Redesigning a minibinder against Bacteroidota RimM

The target is ribosome maturation factor RimM from Bacteroidota.

Target sequence: MENNFTTVGKIGKPHGTSGAFNFSLHFEMASDELPPAFYVNSAKDILPYFPMEVNFKNDTSGFMFFEGIETKEQSAALANASLMIKEADFDKYFIREEEENFDGFEVEDKVLGNLGKVIETTDNTVQTVLSILVNGKEVMFPLVDAFVIKVDYTNQKLFLNLPEGLIEAYTQHNEERDED

Starting binder: RRIETRTREELDALATILERLPIPGEDAYWVIVEFDDGRRYGFLDYPDPDDRPAPGLFAVPRIP

Structure prediction before any mutation:
Amino acid sequence: MENNFTTVGKIGKPHGTSGAFNFSLHFEMASDELPPAFYVNSAKDILPYFPMEVNFKNDTSGFMFFEGIETKEQSAALANASLMIKEADFDKYFIREEEENFDGFEVEDKVLGNLGKVIETTDNTVQTVLSILVNGKEVMFPLVDAFVIKVDYTNQKLFLNLPEGLIEAYTQHNEERDED
Amino acid sequence: RRIETRTREELDALATILERLPIPGEDAYWVIVEFDDGRRYGFLDYPDPDDRPAPGLFAVPRIP
């Protein structure tokens, strides 16, 4: 039986004096229901805790009670801990972020023109990172909305507006900048 | 390791800022940093913590 855990949120400060605590979730919920148990790292052990009453302030945060946690001192002892669940249960309760693959797309920058093709798309659930090969140098950057002018899926082209100096940091490293 | 994942606090503690390149039209910067061992990385930094990626982790690609 595999017992891999994944982090889905964080315990905040105590809420009131009766053991509730503030919480936040890192992902949208797949349904109206939270998992029946969260796992929290306690010293060297990961221990299960069972939510009793959950009160959402917004879609991804609020306050809740754990069974057996009934005082402010007890909830304070859990502050800043990660809320985890078994990895096998993730898709039942939470929604994974969508992944895109831009490998092979041509990249055209507003200022620099054609930069070449995407050689690798990496999605680590934090950000999508593109790798392109510009004059034999690998250039990597996160693909964020601020950089994107247009995506042409039919012709497989990315039209971007990259910050000035980003490409140069990868392509001009052996001159004056390496001396420092 | 071409791409690491770091918190902003880890970057502040481990790295020296070499450059901050403004993103046109955004309150954000492409930041180039160097670790004590000479490795260089870039990341997209937002001065406003509310704009930063959840859960406070940054993708940090290597700059050779």

Every structure and outcome here is computed, and none has been confirmed by experiment.

1. The variant with phenylalanine in place of Pro22 and serine in place of Ala59 is predicted to bind less tightly than the parent (the best design so far, here the starting binder). In the parent, Pro22 only grazes target Pro163, while Ala59 lies against target Gln127 and hydrogen-bonds to it through the backbone. Both sit in strands. The variant has no reliable placement on the target, so its contacts can't be read. Neither swap is kept.

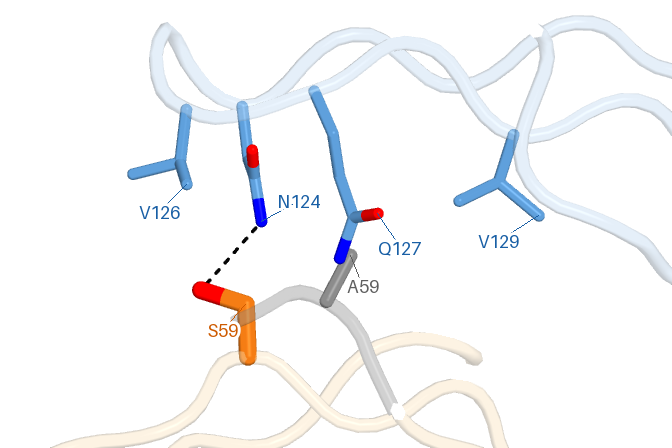
Serine in place of Ala59 near target Asn124, Val126, Gln127 and Val129, with the old side chain gray, the new one orange and target residues blue. Throughout, dashed lines are the polar contacts of just the one model drawn; the text counts only contacts that most of the models share.

2. Relative to the parent, asparagine in place of Leu44 and lysine in place of Pro64 greatly weaken the predicted association. Leu44, in a strand, rests on target Val144, and the terminal Pro64 leans on target Tyr170. No dependable pose emerges. Putting polar or charged groups at two hydrophobic contacts is a plausible cause, though I can't divide the blame. The parent stays.

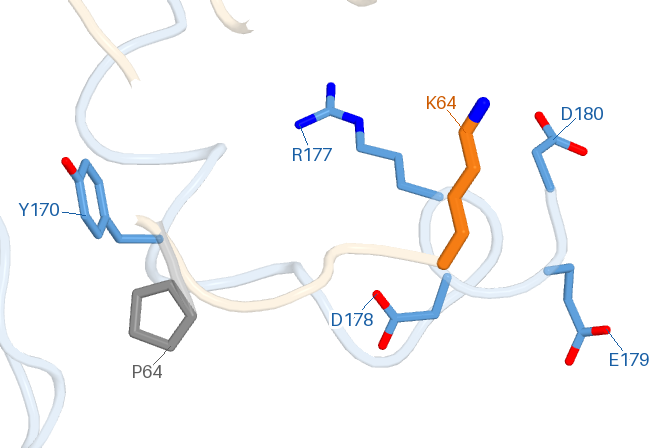
Lysine in place of Pro64, laid onto the parent's pose, near target Tyr170 and Arg177 to Asp180.

3. With proline in place of Glu19 and valine in place of Ile63, predicted binding weakens sharply. Glu19 has no steady target contact, while Ile63, in the tail, sits against target Tyr170. The variant's placement is uncertain. Proline lacks a backbone NH and may disrupt the strand holding position 19, and valine has less reach than isoleucine. Both swaps are dropped.

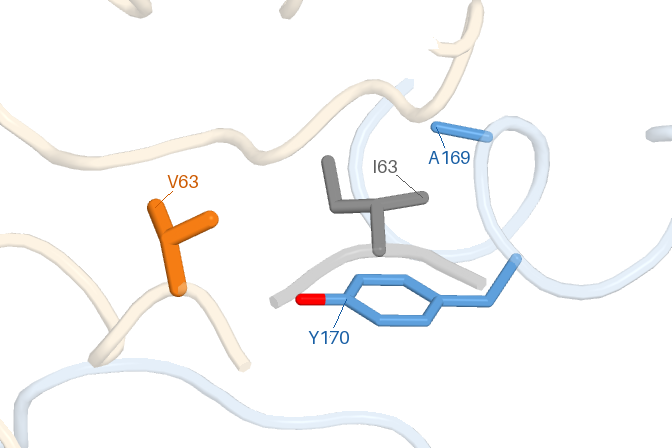
Valine in place of Ile63, laid onto the parent's pose, near target Ala169 and Tyr170.

4. Next come leucine in place of Glu26 and glutamine in place of Ala59, and predicted affinity falls. The parent's Glu26 touches target Ala146 from a loop, and Ala59 meets target Gln127. Leucine might seem a natural neighbour for alanine, but there is no trustworthy pose to check that against. Both polar replacements for Ala59 have now lost, though each came with another swap. The parent stays.

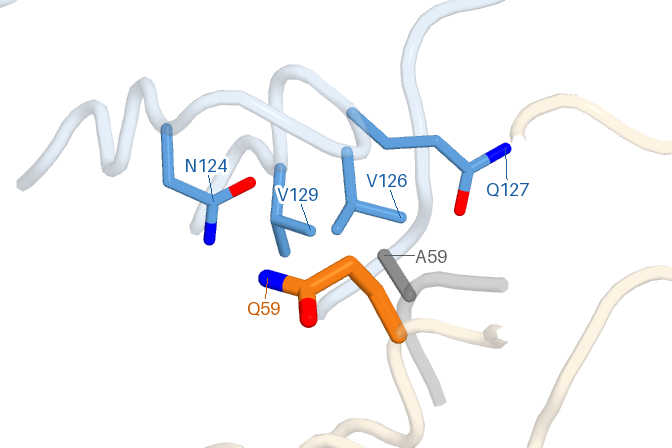
Glutamine in place of Ala59, near target Asn124, Val126, Gln127 and Val129.

5. The variant with asparagine in place of Glu19 and valine in place of Ile32 is expected to bind more weakly than the parent. These strand positions do little at the parent's interface: Glu19 has no steady partner, and Ile32 just brushes target Ala169. The variant finds no convincing pose, and the contacts don't explain the loss. It is set aside.

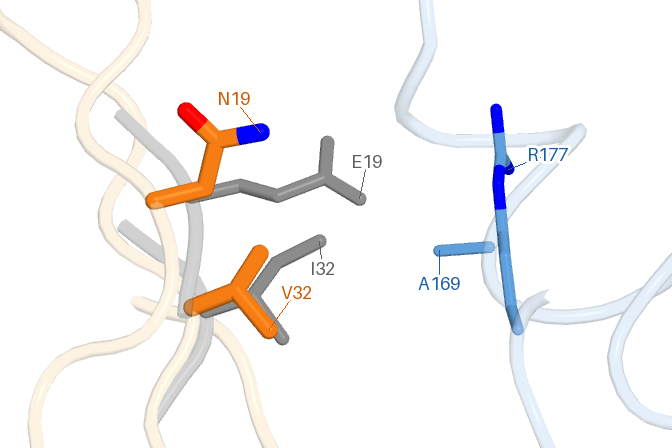
Valine in place of Ile32 and asparagine in place of Glu19, laid onto the parent's pose, with target Ala169 and Arg177.

6. Compared with the parent, asparagine in place of Pro55 and arginine in place of Phe58 loosen the modelled association. Pro55 is in a loop with no lasting target contact, and Phe58, in a strand, skims target Val126 and Gln127. The new pose is unreliable. Losing a rigid proline and an aromatic ring could unsettle the binder's own fold, but that is a guess. Neither is kept.

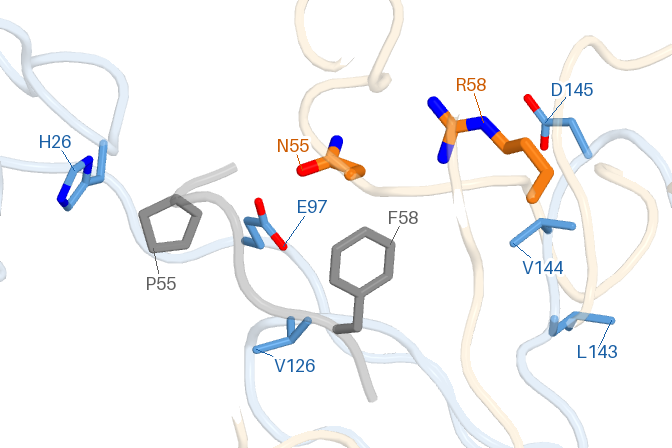
Arginine in place of Phe58 and asparagine in place of Pro55, laid onto the parent's pose, with target residues including Val126, Leu143, Val144 and Asp145.

7. With isoleucine in place of Thr5 and glutamine in place of Arg52, computed binding weakens. Thr5, in the first strand, hydrogen-bonds to target Asn124, whereas Arg52 sits in a loop without a steady partner. Isoleucine has no hydroxyl for such a bond, which may matter, but the variant's pose is too uncertain to tell. The parent stays.

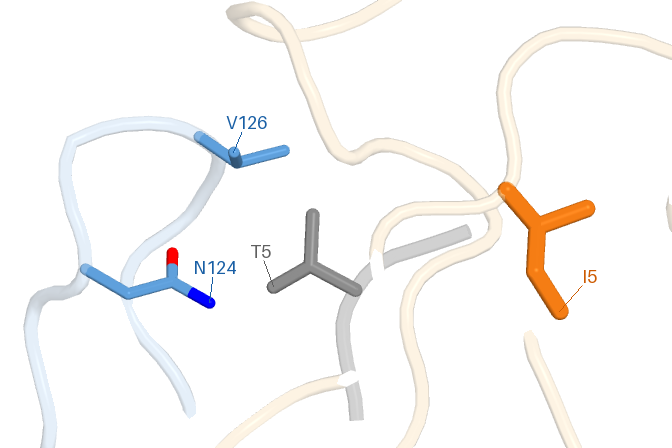
Isoleucine in place of Thr5, laid onto the parent's pose, near target Asn124 and Val126.

8. Now take isoleucine in place of Pro22 and glutamine in place of Arg40: predicted affinity drops. Both strand residues make only glancing contacts in the parent, Pro22 with target Pro163 and Arg40 with target Ala169 and His173. The variant can't be placed with confidence, and those light contacts explain little. Both swaps are discarded.

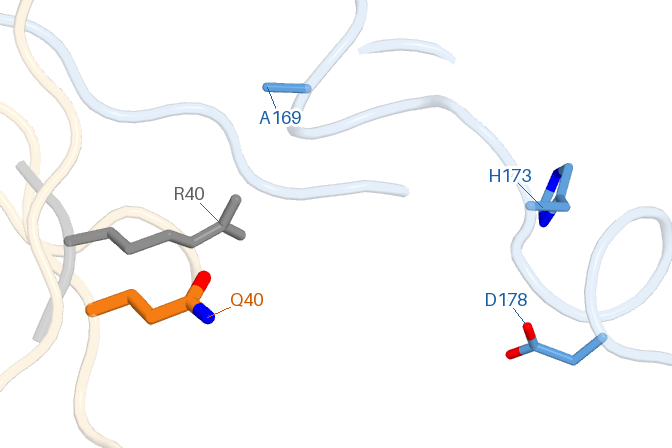
Glutamine in place of Arg40, near target Ala169, His173 and Asp178.

9. The variant with tyrosine in place of Arg6, valine in place of Ile32 and threonine in place of Tyr41 is predicted to bind about as tightly as the parent. Position 6 has no steady contact either way, but the binder shifts. Val32 settles against target Ala169 and Tyr170, and Thr41 meets target Met140, where Tyr41 had no stable partner. Binder Glu19, Leu21 and Pro24 pick up target Ala169, Leu166 and Ala146, respectively. Meanwhile, binder Arg2 loses its salt bridges to target Glu120 and Glu138 and its contact with Met140. Gains and losses may cancel, and the parent stays.

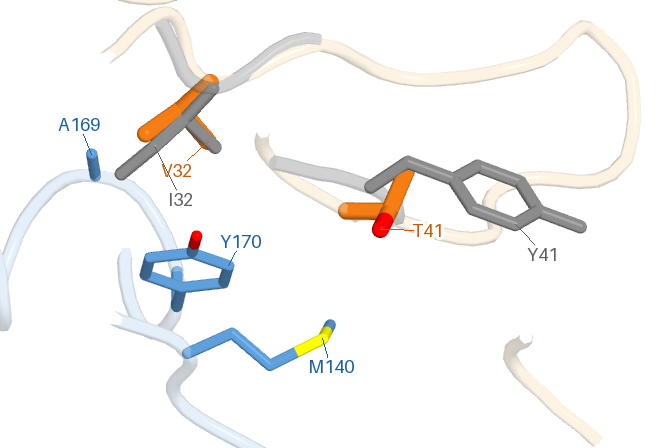
Valine in place of Ile32 and threonine in place of Tyr41, with the old binder laid onto the new pose, near target Met140, Ala169 and Tyr170.

10. Relative to the parent, aspartate in place of Arg2 and glutamine in place of Pro55 leave the predicted association about unchanged. The charge reversal removes the salt bridges to target Glu120 and Glu138, and Asp2 only grazes target Met140. Position 55 still has no steady partner. Binder Trp30 gains contact with target Pro163, and binder Arg40 hydrogen-bonds to the backbone of target Ala169. Either those gains compensate or the exposed salt bridges are worth little. The swaps aren't carried forward.

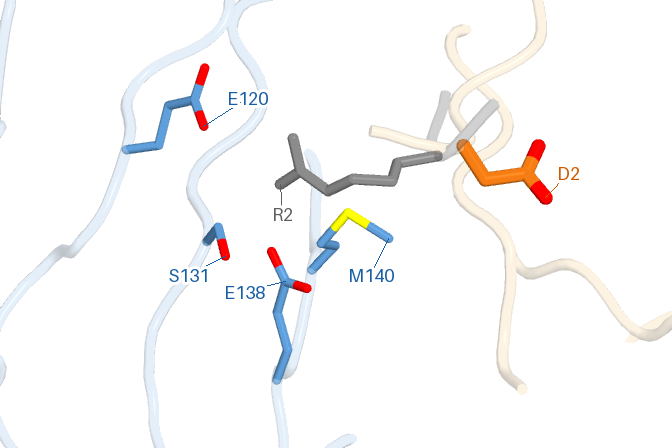
Aspartate in place of Arg2, near target Glu120, Ser131, Glu138 and Met140.

11. With lysine in place of Arg1, valine in place of Ile32 and threonine in place of Tyr41, predicted binding improves. The pose shifts, and Lys1 lies against target Glu120, where Arg1 had no steady contact. Val32 nestles against target Ala169 and Tyr170, and Thr41 forms a backbone hydrogen bond with Tyr170. Binder Glu19, Leu21 and Trp30 gain target Ala169, Leu166 and Val129, respectively, while Arg2 again loses its salt bridges and Met140 contact.

The smaller side chains at 32 and 41 may together let the binder's sheet approach the target helix. That pair only breaks even in variant 9, so having Lys1, or retaining Arg6, seems to matter too. This variant becomes the parent.

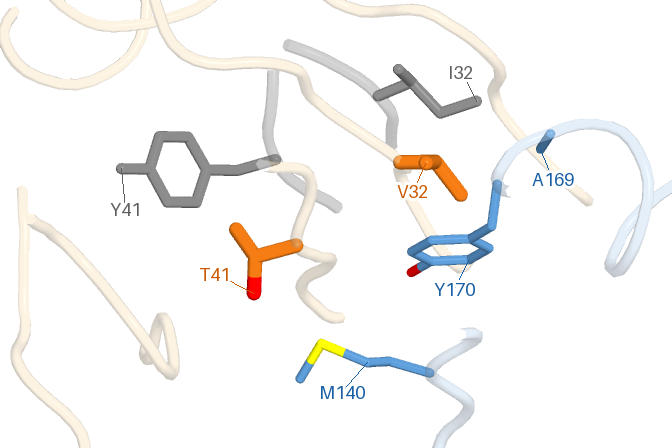
Valine in place of Ile32 and threonine in place of Tyr41, near target Met140, Ala169 and Tyr170.

12. Next are arginine in place of Lys1 and leucine in place of Ala28, and modelled affinity declines. The restored Arg1 only skims target Glu120 and Thr122, and loop position 28 has no steady contact before or after. Binder Thr41 loses its hydrogen bond to target Tyr170, and binder Pro61 comes off target Met140. This fits a preference for lysine at position 1, but Leu28 could equally be responsible. The parent stays.

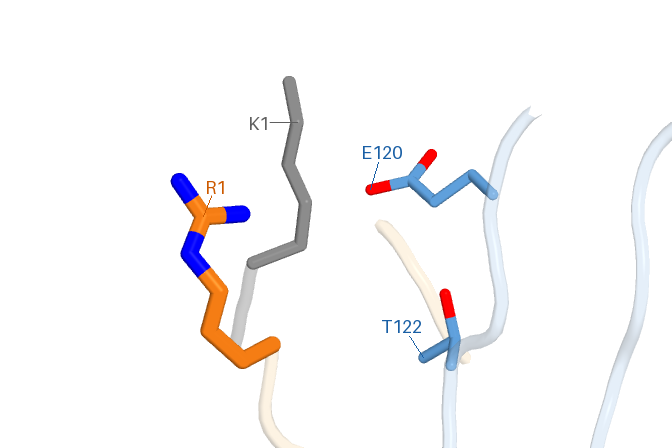
Arginine in place of Lys1, near target Glu120 and Thr122.

13. The variant with serine in place of Glu19 and tyrosine in place of Ala59 is predicted to bind more tightly than the parent. Ser19 merely brushes target Ala169, which Glu19 rested against. Tyr59 gives up alanine's backbone hydrogen bond to target Gln127 but lies across both Val126 and Gln127. A broad ring may cover this surface in a way that serine and glutamine can't, although those were tried on an earlier parent and none was tried alone. Both swaps carry forward.

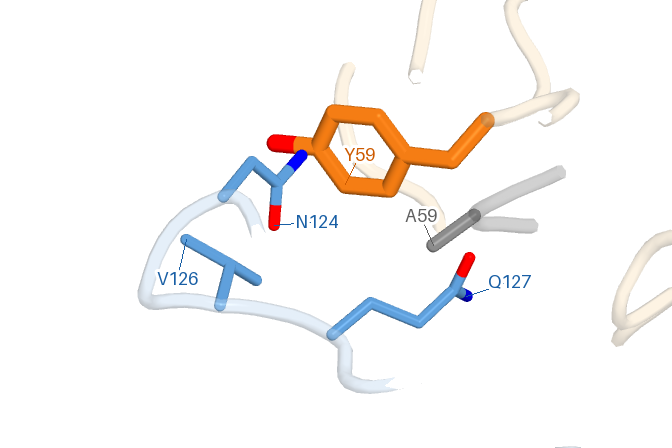
Tyrosine in place of Ala59, near target Asn124, Val126 and Gln127.

14. Against this new parent, asparagine in place of Asp27 and methionine in place of Arg52 strengthen the computed association. Neither loop position has a steady target contact before or after, and the only gain is binder Leu18 meeting target Asn174. The contacts don't really explain the result, though removing two charges might affect the loops indirectly. Both swaps are kept.

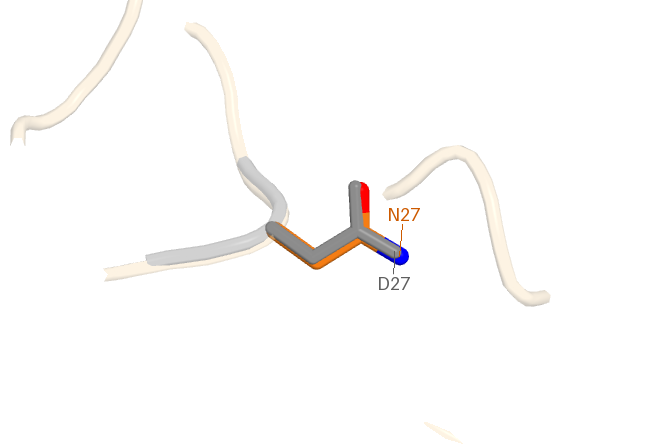
Asparagine in place of Asp27, with the old binder laid onto the new pose and no target residue close enough to draw.

15. With methionine in place of Ile3 and proline in place of Ile63, predicted binding improves. In the first strand, Met3 keeps contact with target Thr122 and Gln127 and trades Asn124 for Val129, perhaps because its flexible chain reaches that hydrophobic residue more easily. Ile63 no longer has a steady contact in this parent, and neither does Pro63. Binder Thr41 gains target Met140, Pro61 gains target Thr122, and Arg62 moves from target Met140 to Glu120. The contact between binder Leu18 and target Asn174 disappears. Both swaps are kept, and their contributions can't be separated.

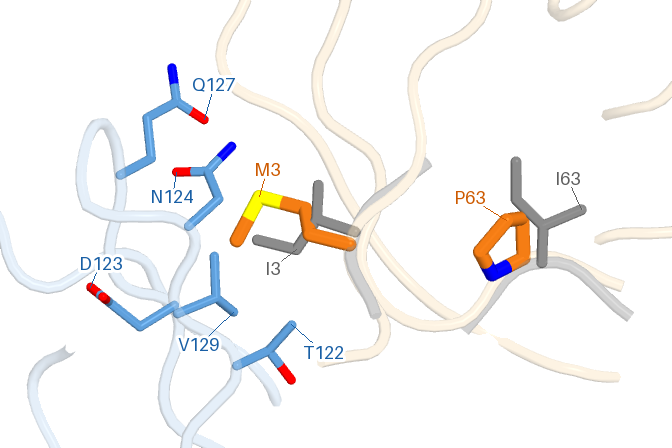
Methionine in place of Ile3 and proline in place of Ile63, with target Thr122, Asp123, Asn124, Gln127 and Val129.

Variant 15 is the best overall, with a confidently modelled interface and predicted binding far stronger than at the start. It carries Lys1, Met3, Ser19, Asn27, Val32, Thr41, Met52, Tyr59 and Pro63.

Final binder: KRMETRTREELDALATILSRLPIPGENAYWVVVEFDDGRRTGFLDYPDPDDMPAPGLFYVPRPP

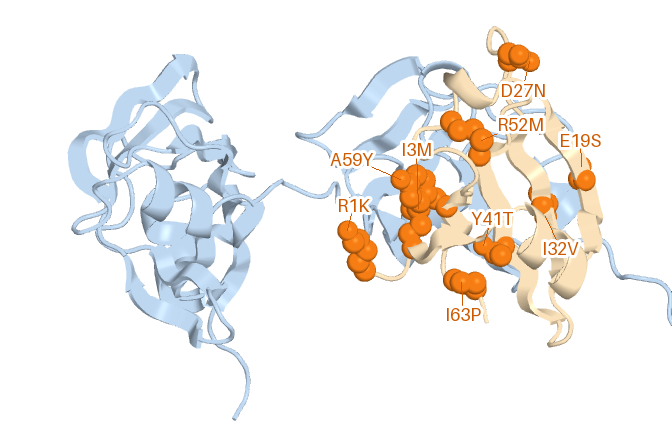
The final complex, with the target pale blue, the binder pale orange and side chains that differ from the start shown as orange spheres.

So what does this target want? The predictions favor a largely hydrophobic face built around an aromatic at binder position 30. The unchanged Trp30 touches target Val129, Met140, Phe141 and Pro142, and hydrogen-bonds to Tyr170 and the Met140 backbone. Around it go aliphatic side chains: Leu21 against target Gly165 and Leu166, Ile23 against Val144 and Phe147, and Leu44 against Gln127 and Pro142.

Near target Ala169 and Tyr170, they favor the compact binder pair Val32 and Thr41, with Arg40 hydrogen-bonding to the target backbone at Tyr170 and Gln172. The target surface from Thr122 to Val129 suits the binder's flexible Met3, aromatic Tyr59 and nonpolar Pro53 and Pro61. Target Glu120 and Glu138 pair with a positive side chain, binder Arg62 in the final model, though the original salt bridges from Arg2 appear dispensable.

The predictions argue against polar replacements at binder positions 44 and 64, proline at strand position 19, serine or glutamine at 59, and bulky hydrophobics in place of Pro22. Each of these comes from a variant with a second swap and an uncertain pose, so treat them as cautions.